Engineer: How does a binder grip a surface that mixes charged side chains with small nonpolar patches? That is the problem posed by this site on a bacterial Toll/interleukin-1 receptor domain-containing protein.

The target sequence is: MSRPIEIFISYAHVNAAWFGKLSPLLRFREKTRLAHVWHDQKLEAGDRWDPEIRKALDTMDVFVCLVSYEFLASGYIMDVELKKALEREAAGEVQIVPIILYEVNMKVECPELFPFNPLPAWGKCWRDFEKDGGEYQDAHKPIRDGLRQAIEKAKARTP

The starting minibinder, of 94 residues, is: KKKKKYNSIQFSRIRKLYRKRKRKGKGSLFDFIRLVYSAEAFLDEDDYDYDKKELRIIRKALRAYNRDLKKMKLSKSFRKRYKRIESKLDDLLR

Co-folded model of the target and the binder:
Amino acid sequence: MSRPIEIFISYAHVNAAWFGKLSPLLRFREKTRLAHVWHDQKLEAGDRWDPEIRKALDTMDVFVCLVSYEFLASGYIMDVELKKALEREAAGEVQIVPIILYEVNMKVECPELFPFNPLPAWGKCWRDFEKDGGEYQDAHKPIRDGLRQAIEKAKARTP
Amino acid sequence: KKKKKYNSIQFSRIRKLYRKRKRKGKGSLFDFIRLVYSAEAFLDEDDYDYDKKELRIIRKALRAYNRDLKKMKLSKSFRKRYKRIESKLDDLLR
């Protein structure tokens, strides 16, 4: 039987409420296993890595990042989590899925993520999809559909 | 024709990576990935009148990193992305 697809979810601590919105959207028919980091604060150079974070980064199939300015400002996320994801993606081992929480100029602020199709959609951020009123617009659908596509691509890579 | 602040920022990043390689003697995989993706972002303006001096510097930096890392195991998808960027630079510099 195929193994669960391992999904690593990277986010800044101040965006934990967005992780709470995301986690229900990851309930797919396929078996998946979530790894998420409680982190955020202040892992400094030279500190021991959490062995569970290191293991999750080494084994993840899909790297999901909740992009905000706080995410981009985190040295640990950028120099540890994103670096590992990018290196493994370039080796063909990981799918990277940026979910844009708030408006950000990706070309300027994080060109490393620019090549990856963002969720909910190009030029859109999740906050704007959470408008009320008469608009029938469900940001959950494009985010869930994009996550499903990433899982399917990861399955195709894994025998 | 506009001179875009975004292109200036991206070019500055590319230049820093090229100087870092010269200082270190060899480019790292992470820096190569950053260079490739920064160049892709810089070139994402089809109707933009690019400065050929800047394009030559970008191409030189990309080729130098690629030589440093030619034996690295990289996916076909990543190598195809590099080649696409290099081809666009060659076309723009004709």
């Amino acid at each position: 039987m195929s193994r669960p697809i391992e999904i690593f979810i990277s986010y800044a601590h101040v965006n934990a409420a967005w992780f709470g919105k995301l986690s229900p959207l990851l309930r797919f028919r396929e078996k998946t296993r979530l790894a998420h980091v409680w982190h955020d604060q202040k892992l400094e150079a030279g500190d021991r890595w959490d062995p569970e974070i290191r293991k999750a980064l080494d084994t993840m199939d899909v790297f999901v990042c909740l992009v905000s300015y706080e995410f981009l400002a985190s040295g640990y996320i950028m120099d540890v989590e994103l670096k590992k994801a990018l290196e493994r993606e370039a080796a063909g081992e990981v799918q990277i899925v940026p979910i844009i929480l708030y408006e950000v100029n990706m070309k300027v602020e994080c060109p490393e993520l620019f090549p990856f199709n963002p969720l909910p959609a190009w030029g859109k951020c999740w906050r704007d999809f959470e408008k009320d009123g008469g608009e029938y617009q469900d940001a959950h659908k494009p985010i869930r559909d994009g996550l499903r596509q990433a899982i399917e691509k990861a399955k195709a890579r894994t025998p | 024709k506009k001179k875009k602040k975004y292109n200036s920022i991206q070019f500055s990043r590319i230049r820093k990576l090229y100087r870092k390689r010269k200082r270190k003697g060899k480019g790292s995989l992470f820096d190569f990935i950053r260079l490739v993706y920064s160049a892709e972002a810089f070139l994402d303006e089809d109707d933009y009148d690019y400065d050929k001096k800047e394009l030559r510097i970008i191409r030189k930096a990309l080729r130098a990193y690629n030589r440093d890392l030619k034996k690295m195991k990289l996916s076909k998808s990543f190598r195809k992305r590099y080649k696409r960027i290099e081809s666009k630079l060659d076309d723009l510099l004709r």

Analyst: Structures and outcomes alike are computed rather than measured, with each effect drawn from a comparison of predicted interfaces. Every design is judged against the parent sequence, meaning the best binder so far.

Engineer: In helix 4, the binder's F78 rests on target A90. What does F78->E do?

Analyst: It is predicted to bind far worse, and no reliable binding arrangement emerges. A carboxylate is probably a poor cover for alanine's methyl group.

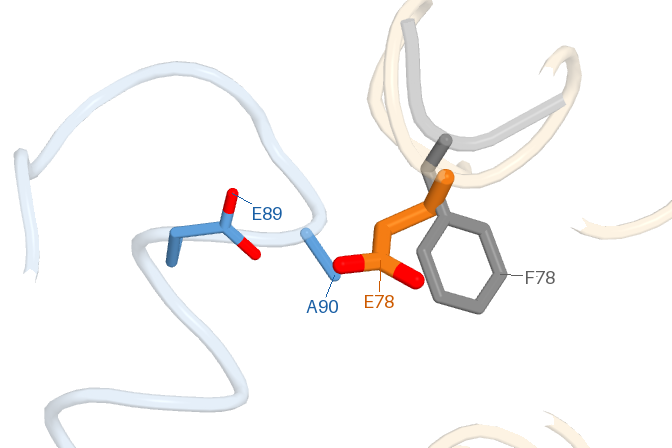
F78->E is overlaid on the parent's pose near target E89 and A90, with the old side chain gray, the new one orange and target residues blue. Here and below, any dashes link polar atoms that lie close in one sampled model; only those that persist from model to model count as bonds in the text.

Engineer: Binder I9 lies against target V108, and binder E40 grazes target P115. What about I9->L with E40->Q?

Analyst: A predicted gain, and this becomes the parent sequence. Both new residues only brush those partners, while binder Y37 loses target E89 and F116, and binder D44 loses target F114. The contacts don't explain the gain, and neither substitution can be credited alone.

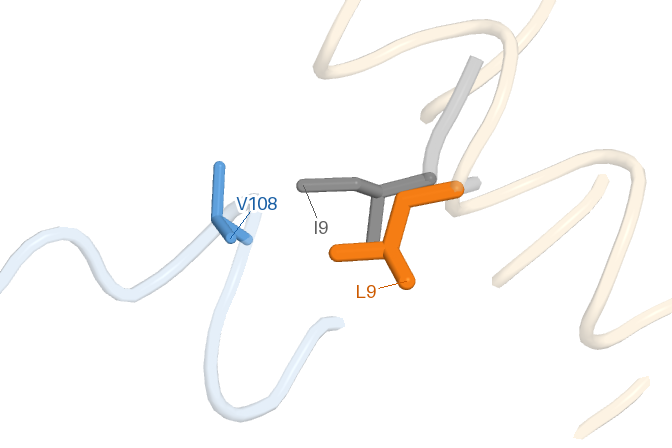
I9->L is shown beside target V108.

Engineer: The binder's loop residue D44 forms a salt bridge with target K107. How does D44->K fare?

Analyst: The predicted loss is large. The lysine hardly reaches target K107 and F114, and the reversed charge likely turns attraction into repulsion.

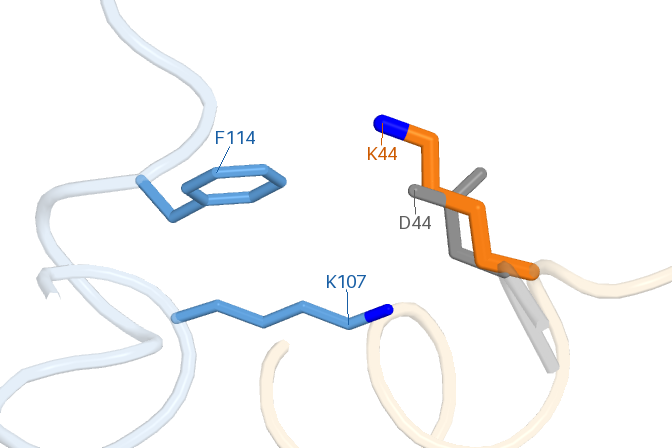
D44->K is shown with target K107 and F114.

Engineer: In helix 2, binder F30 leans on target K83 and E87. What happens with F30->M?

Analyst: This design is predicted to bind far worse. Methionine keeps target K83 and trades E87 for L86. Contacts appear elsewhere too, but a flexible chain apparently cannot replace the broad, rigid ring.

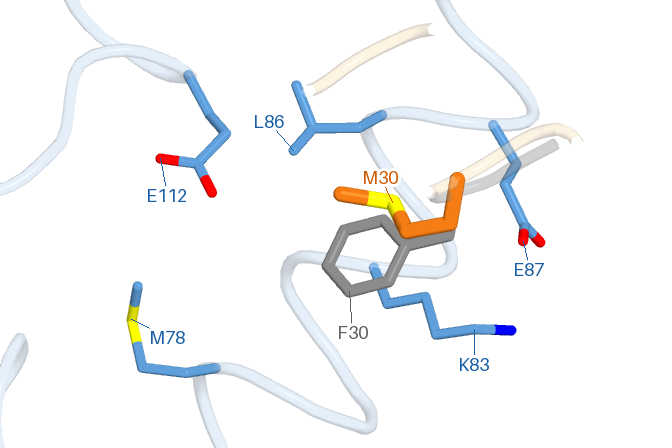
F30->M is shown among target M78, K83, L86, E87 and E112.

Engineer: Back at binder F78, over target A90, what about F78->I?

Analyst: That brings a large predicted loss, with no dependable placement on the target. Since glutamate and isoleucine both fail, the ring's shape may matter as well as its nonpolar character.

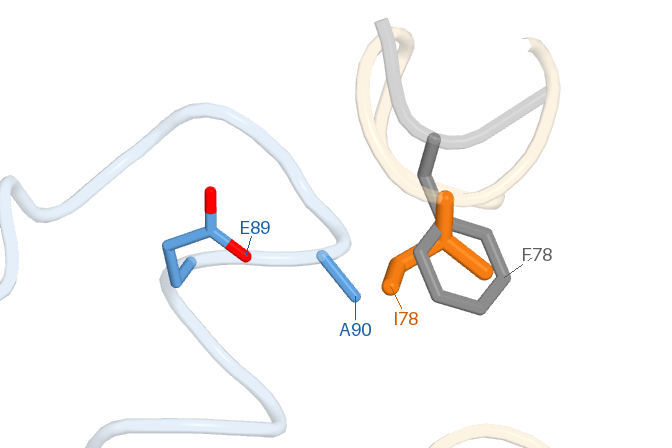
F78->I is overlaid on the parent's pose beside target E89 and A90.

Engineer: Binder L9, in helix 1, just brushes target V108. And L9->V?

Analyst: Predicted binding is about the same, so the parent sequence keeps leucine. Valine makes no consistent target contact, suggesting that this position contributes little directly.

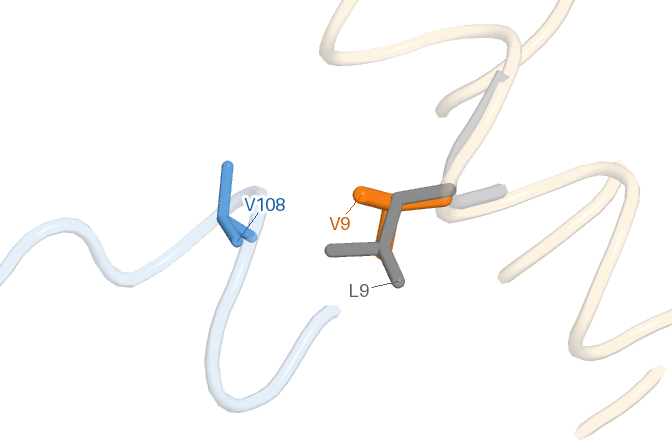
L9->V is shown near target V108.

Engineer: Binder R13 hydrogen-bonds to the backbone of target V108, and binder I33 sits against target L86, E87 and A90. What do R13->V and I33->M do together?

Analyst: The pair is predicted to bind far worse, leaving the complex uncertain. Valine's side chain cannot donate that hydrogen bond, and methionine may fit the patch poorly. Either could be responsible.

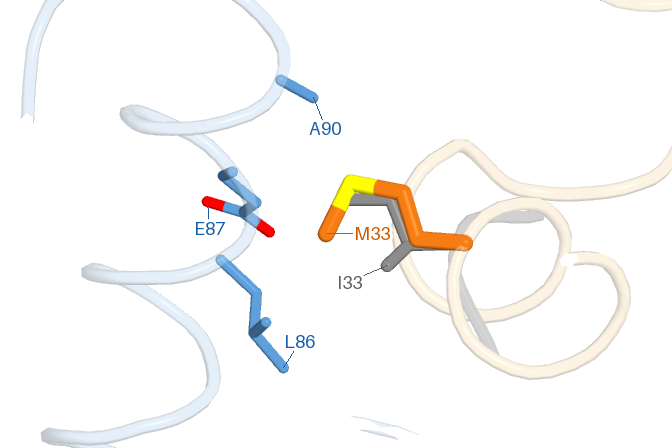
I33->M is shown with target L86, E87 and A90.

Engineer: In a binder loop, S75 hydrogen-bonds to the backbone of target A90 through both its backbone and its hydroxyl. What about S75->V?

Analyst: A large predicted loss follows, and the binder finds no convincing position. Valine lacks the hydroxyl, and its branching may crowd this close approach.

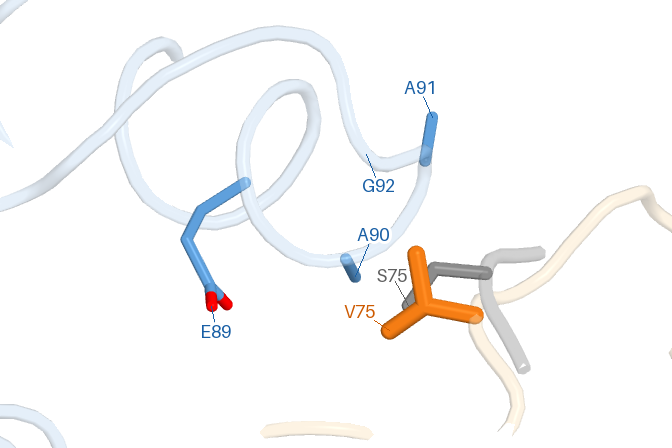
S75->V is shown with target E89, A90, A91 and G92.

Engineer: Binder R34 lightly touches target E112, while binder L74, in the loop, covers target A90. How does R34->N with L74->W compare?

Analyst: It is predicted to bind far worse, with no trustworthy docking. Tryptophan may be too bulky, or losing the positive charge near the glutamate may hurt. The two effects aren't separated.

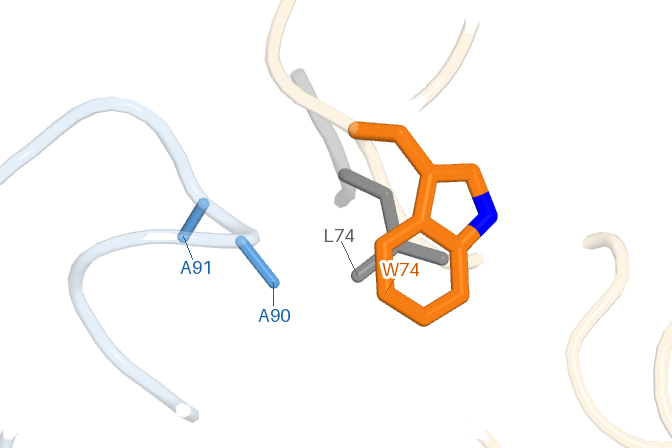
L74->W is shown beside target A90 and A91.

Engineer: Binder Y37, in helix 2, lies on target E112 and P115. What does Y37->W do?

Analyst: It gives a predicted loss. Tryptophan touches the same two residues, so the contacts offer no clear explanation, though the larger ring may fit less comfortably.

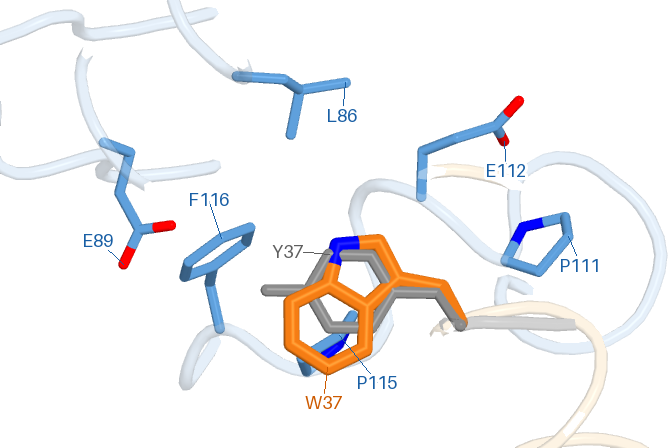
Y37->W is shown among target L86, E89, P111, E112, P115 and F116.

Engineer: Take I33->A with R34->M, where the binder's isoleucine meets target L86, E87 and A90, and its arginine skims target E112. What is expected?

Analyst: A large predicted loss, without a well-defined complex. Alanine probably leaves a gap and methionine removes a complementary charge, but their shares are unknown.

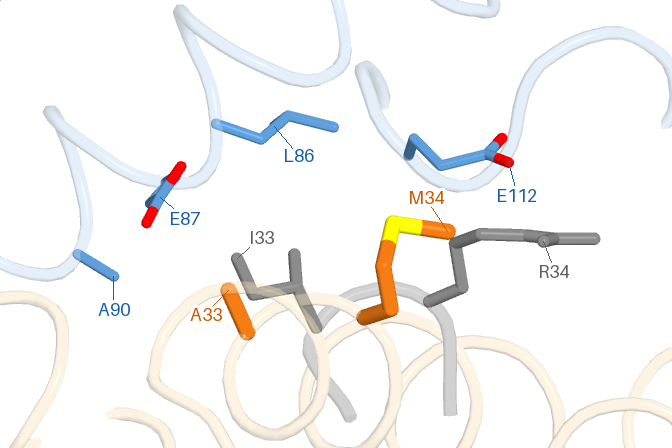
I33->A and R34->M are shown with target L86, E87, A90 and E112.

Engineer: Binder F30 contacts target K83 and E87, and binder F78 contacts target A90. What about F30->V with F78->Y?

Analyst: This design is predicted to bind far worse and cannot be placed with confidence. Valine offers less surface, while tyrosine adds a hydroxyl that may be costly to bury. Either or both could matter.

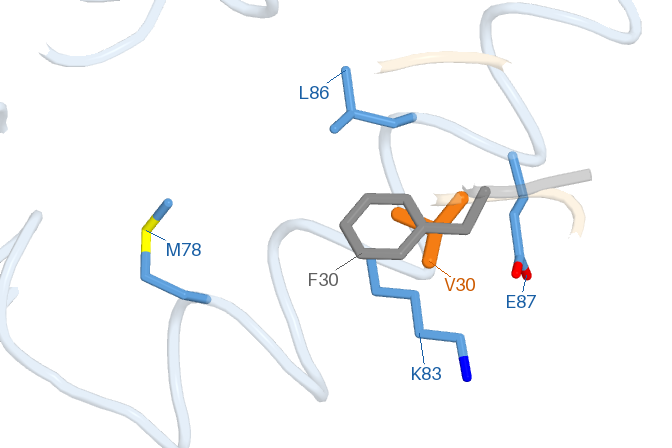
F30->V is shown with target M78, K83, L86 and E87.

Engineer: In helix 1, binder Y6 hydrogen-bonds to target N105 and rests on V108. How does Y6->L fare?

Analyst: Predicted binding is essentially unchanged, and the parent sequence stays. Leucine still meets target V108 without the hydrogen bond, so that bond seems dispensable.

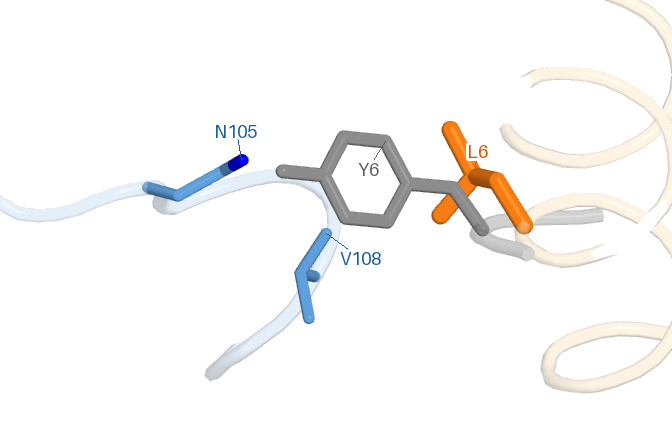
Y6->L is shown beside target N105 and V108.

Engineer: And S75->P, at the binder serine that bonds twice to the backbone of target A90?

Analyst: The predicted loss is large, with no credible bound arrangement. Proline has neither a hydroxyl nor a backbone NH. Together with the valine result, this suggests that serine's small size and hydrogen bonding matter.

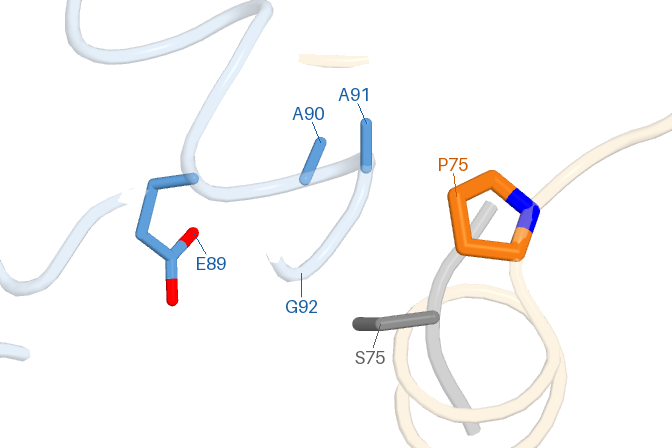
S75->P is shown with target E89, A90, A91 and G92.

Engineer: In helix 2, binder S38 grazes target P111 and binder A41 sits on target K107. What do S38->E and A41->L do?

Analyst: They are predicted to bind worse as a pair. Both new side chains press on target P111, and the leucine also meets K107 and F114. Binder L9 settles on target V108, but binder Q10 loses its hydrogen bond to the backbone of target K107. The added bulk may shift the fit.

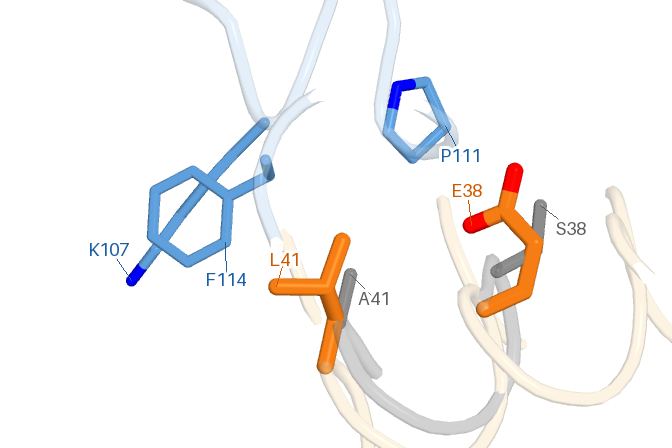
A41->L and S38->E are shown with target K107, P111 and F114.

Engineer: Returning to binder Y6, with its bond to target N105 and its contact with V108, what about Y6->E?

Analyst: It is predicted to bind better and joins the parent sequence. Glutamate keeps both interactions and adds a salt bridge to target K107, while binder R81 pairs with target E89. Since leucine makes little difference here, the negative charge is a plausible cause.

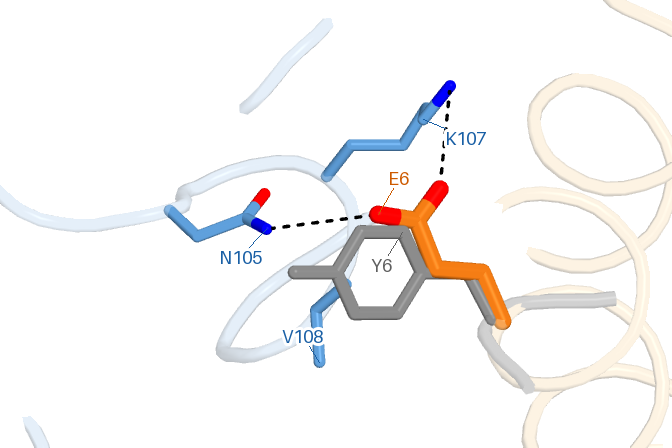
Y6->E is shown with target N105, K107 and V108.

Engineer: Binder E6 now engages target N105, K107 and V108, and binder S38 brushes target P111. How does E6->A with S38->M compare?

Analyst: The result is a predicted loss. Alanine only skims target V108, and methionine rests on target P111. Binder R34 and Y37 gain contacts, while binder L29 loses target E87. Removing the glutamate's interactions may be the cost, but bulk at binder position 38 could also contribute.

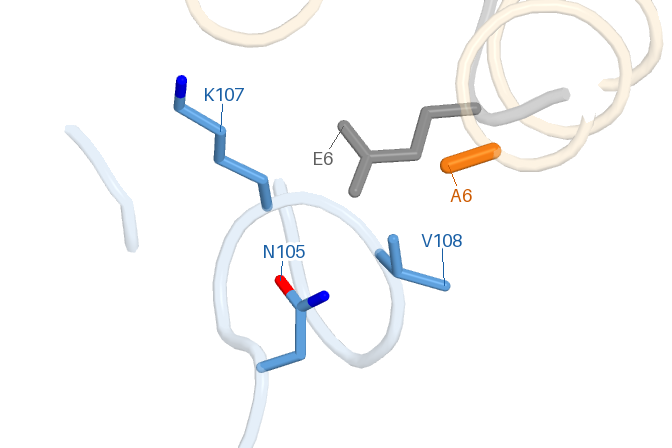
E6->A is shown with target N105, K107 and V108.

Engineer: What about Y37->H, where the binder's tyrosine lies against target E112 and P115?

Analyst: A predicted gain, and the substitution is kept. Histidine retains both contacts, reaches target F116 and hydrogen-bonds to the backbone of target E112. Binder R34 forms a salt bridge with that glutamate, and binder S38 and Q40 settle against target P111 and F114, respectively. The smaller polar ring may let helix 2 sit closer, which also fits the tryptophan result.

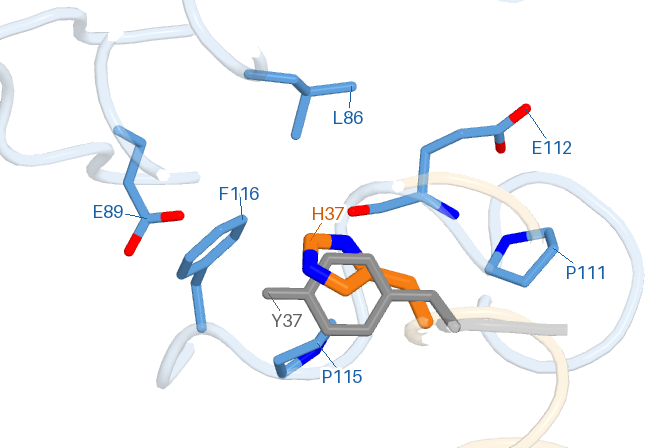
Y37->H is shown among target L86, E89, P111, E112, P115 and F116.

Engineer: Which design is best overall?

Analyst: The one carrying Y6->E, I9->L, Y37->H and E40->Q. It is predicted to bind far better than the start, with a confidently modelled interface.

Its sequence is: KKKKKENSLQFSRIRKLYRKRKRKGKGSLFDFIRLVHSAQAFLDEDDYDYDKKELRIIRKALRAYNRDLKKMKLSKSFRKRYKRIESKLDDLLR

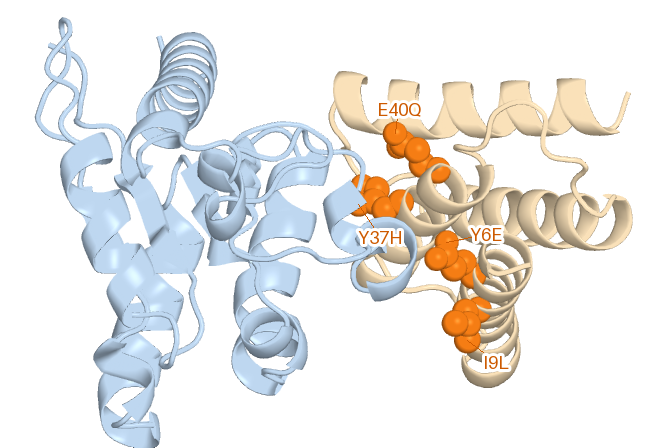
The whole final complex is shown with the target pale blue, the binder pale orange and side chains that differ from the start as orange spheres.

Engineer: So what does this target want from a binder?

Analyst: The predictions favor well-fitted nonpolar cover for the target helix from K83 to A90, with phenylalanine at binder positions 30 and 78, and serine at 75 to bond to the target backbone. Binder I33 and L74 add to that cover, while R13 and R34 supply polar contacts, though these four are changed only in paired substitutions.

Near target K107, they favor acidic side chains: binder D44 above all, and also E6, although its salt bridge is absent from the final model. At binder position 37, they prefer a compact ring that can hydrogen-bond to the target backbone.

They disfavor a positive charge at binder position 44, tryptophan at 37, replacing either phenylalanine or the serine, and possibly extra bulk at 38 and 41.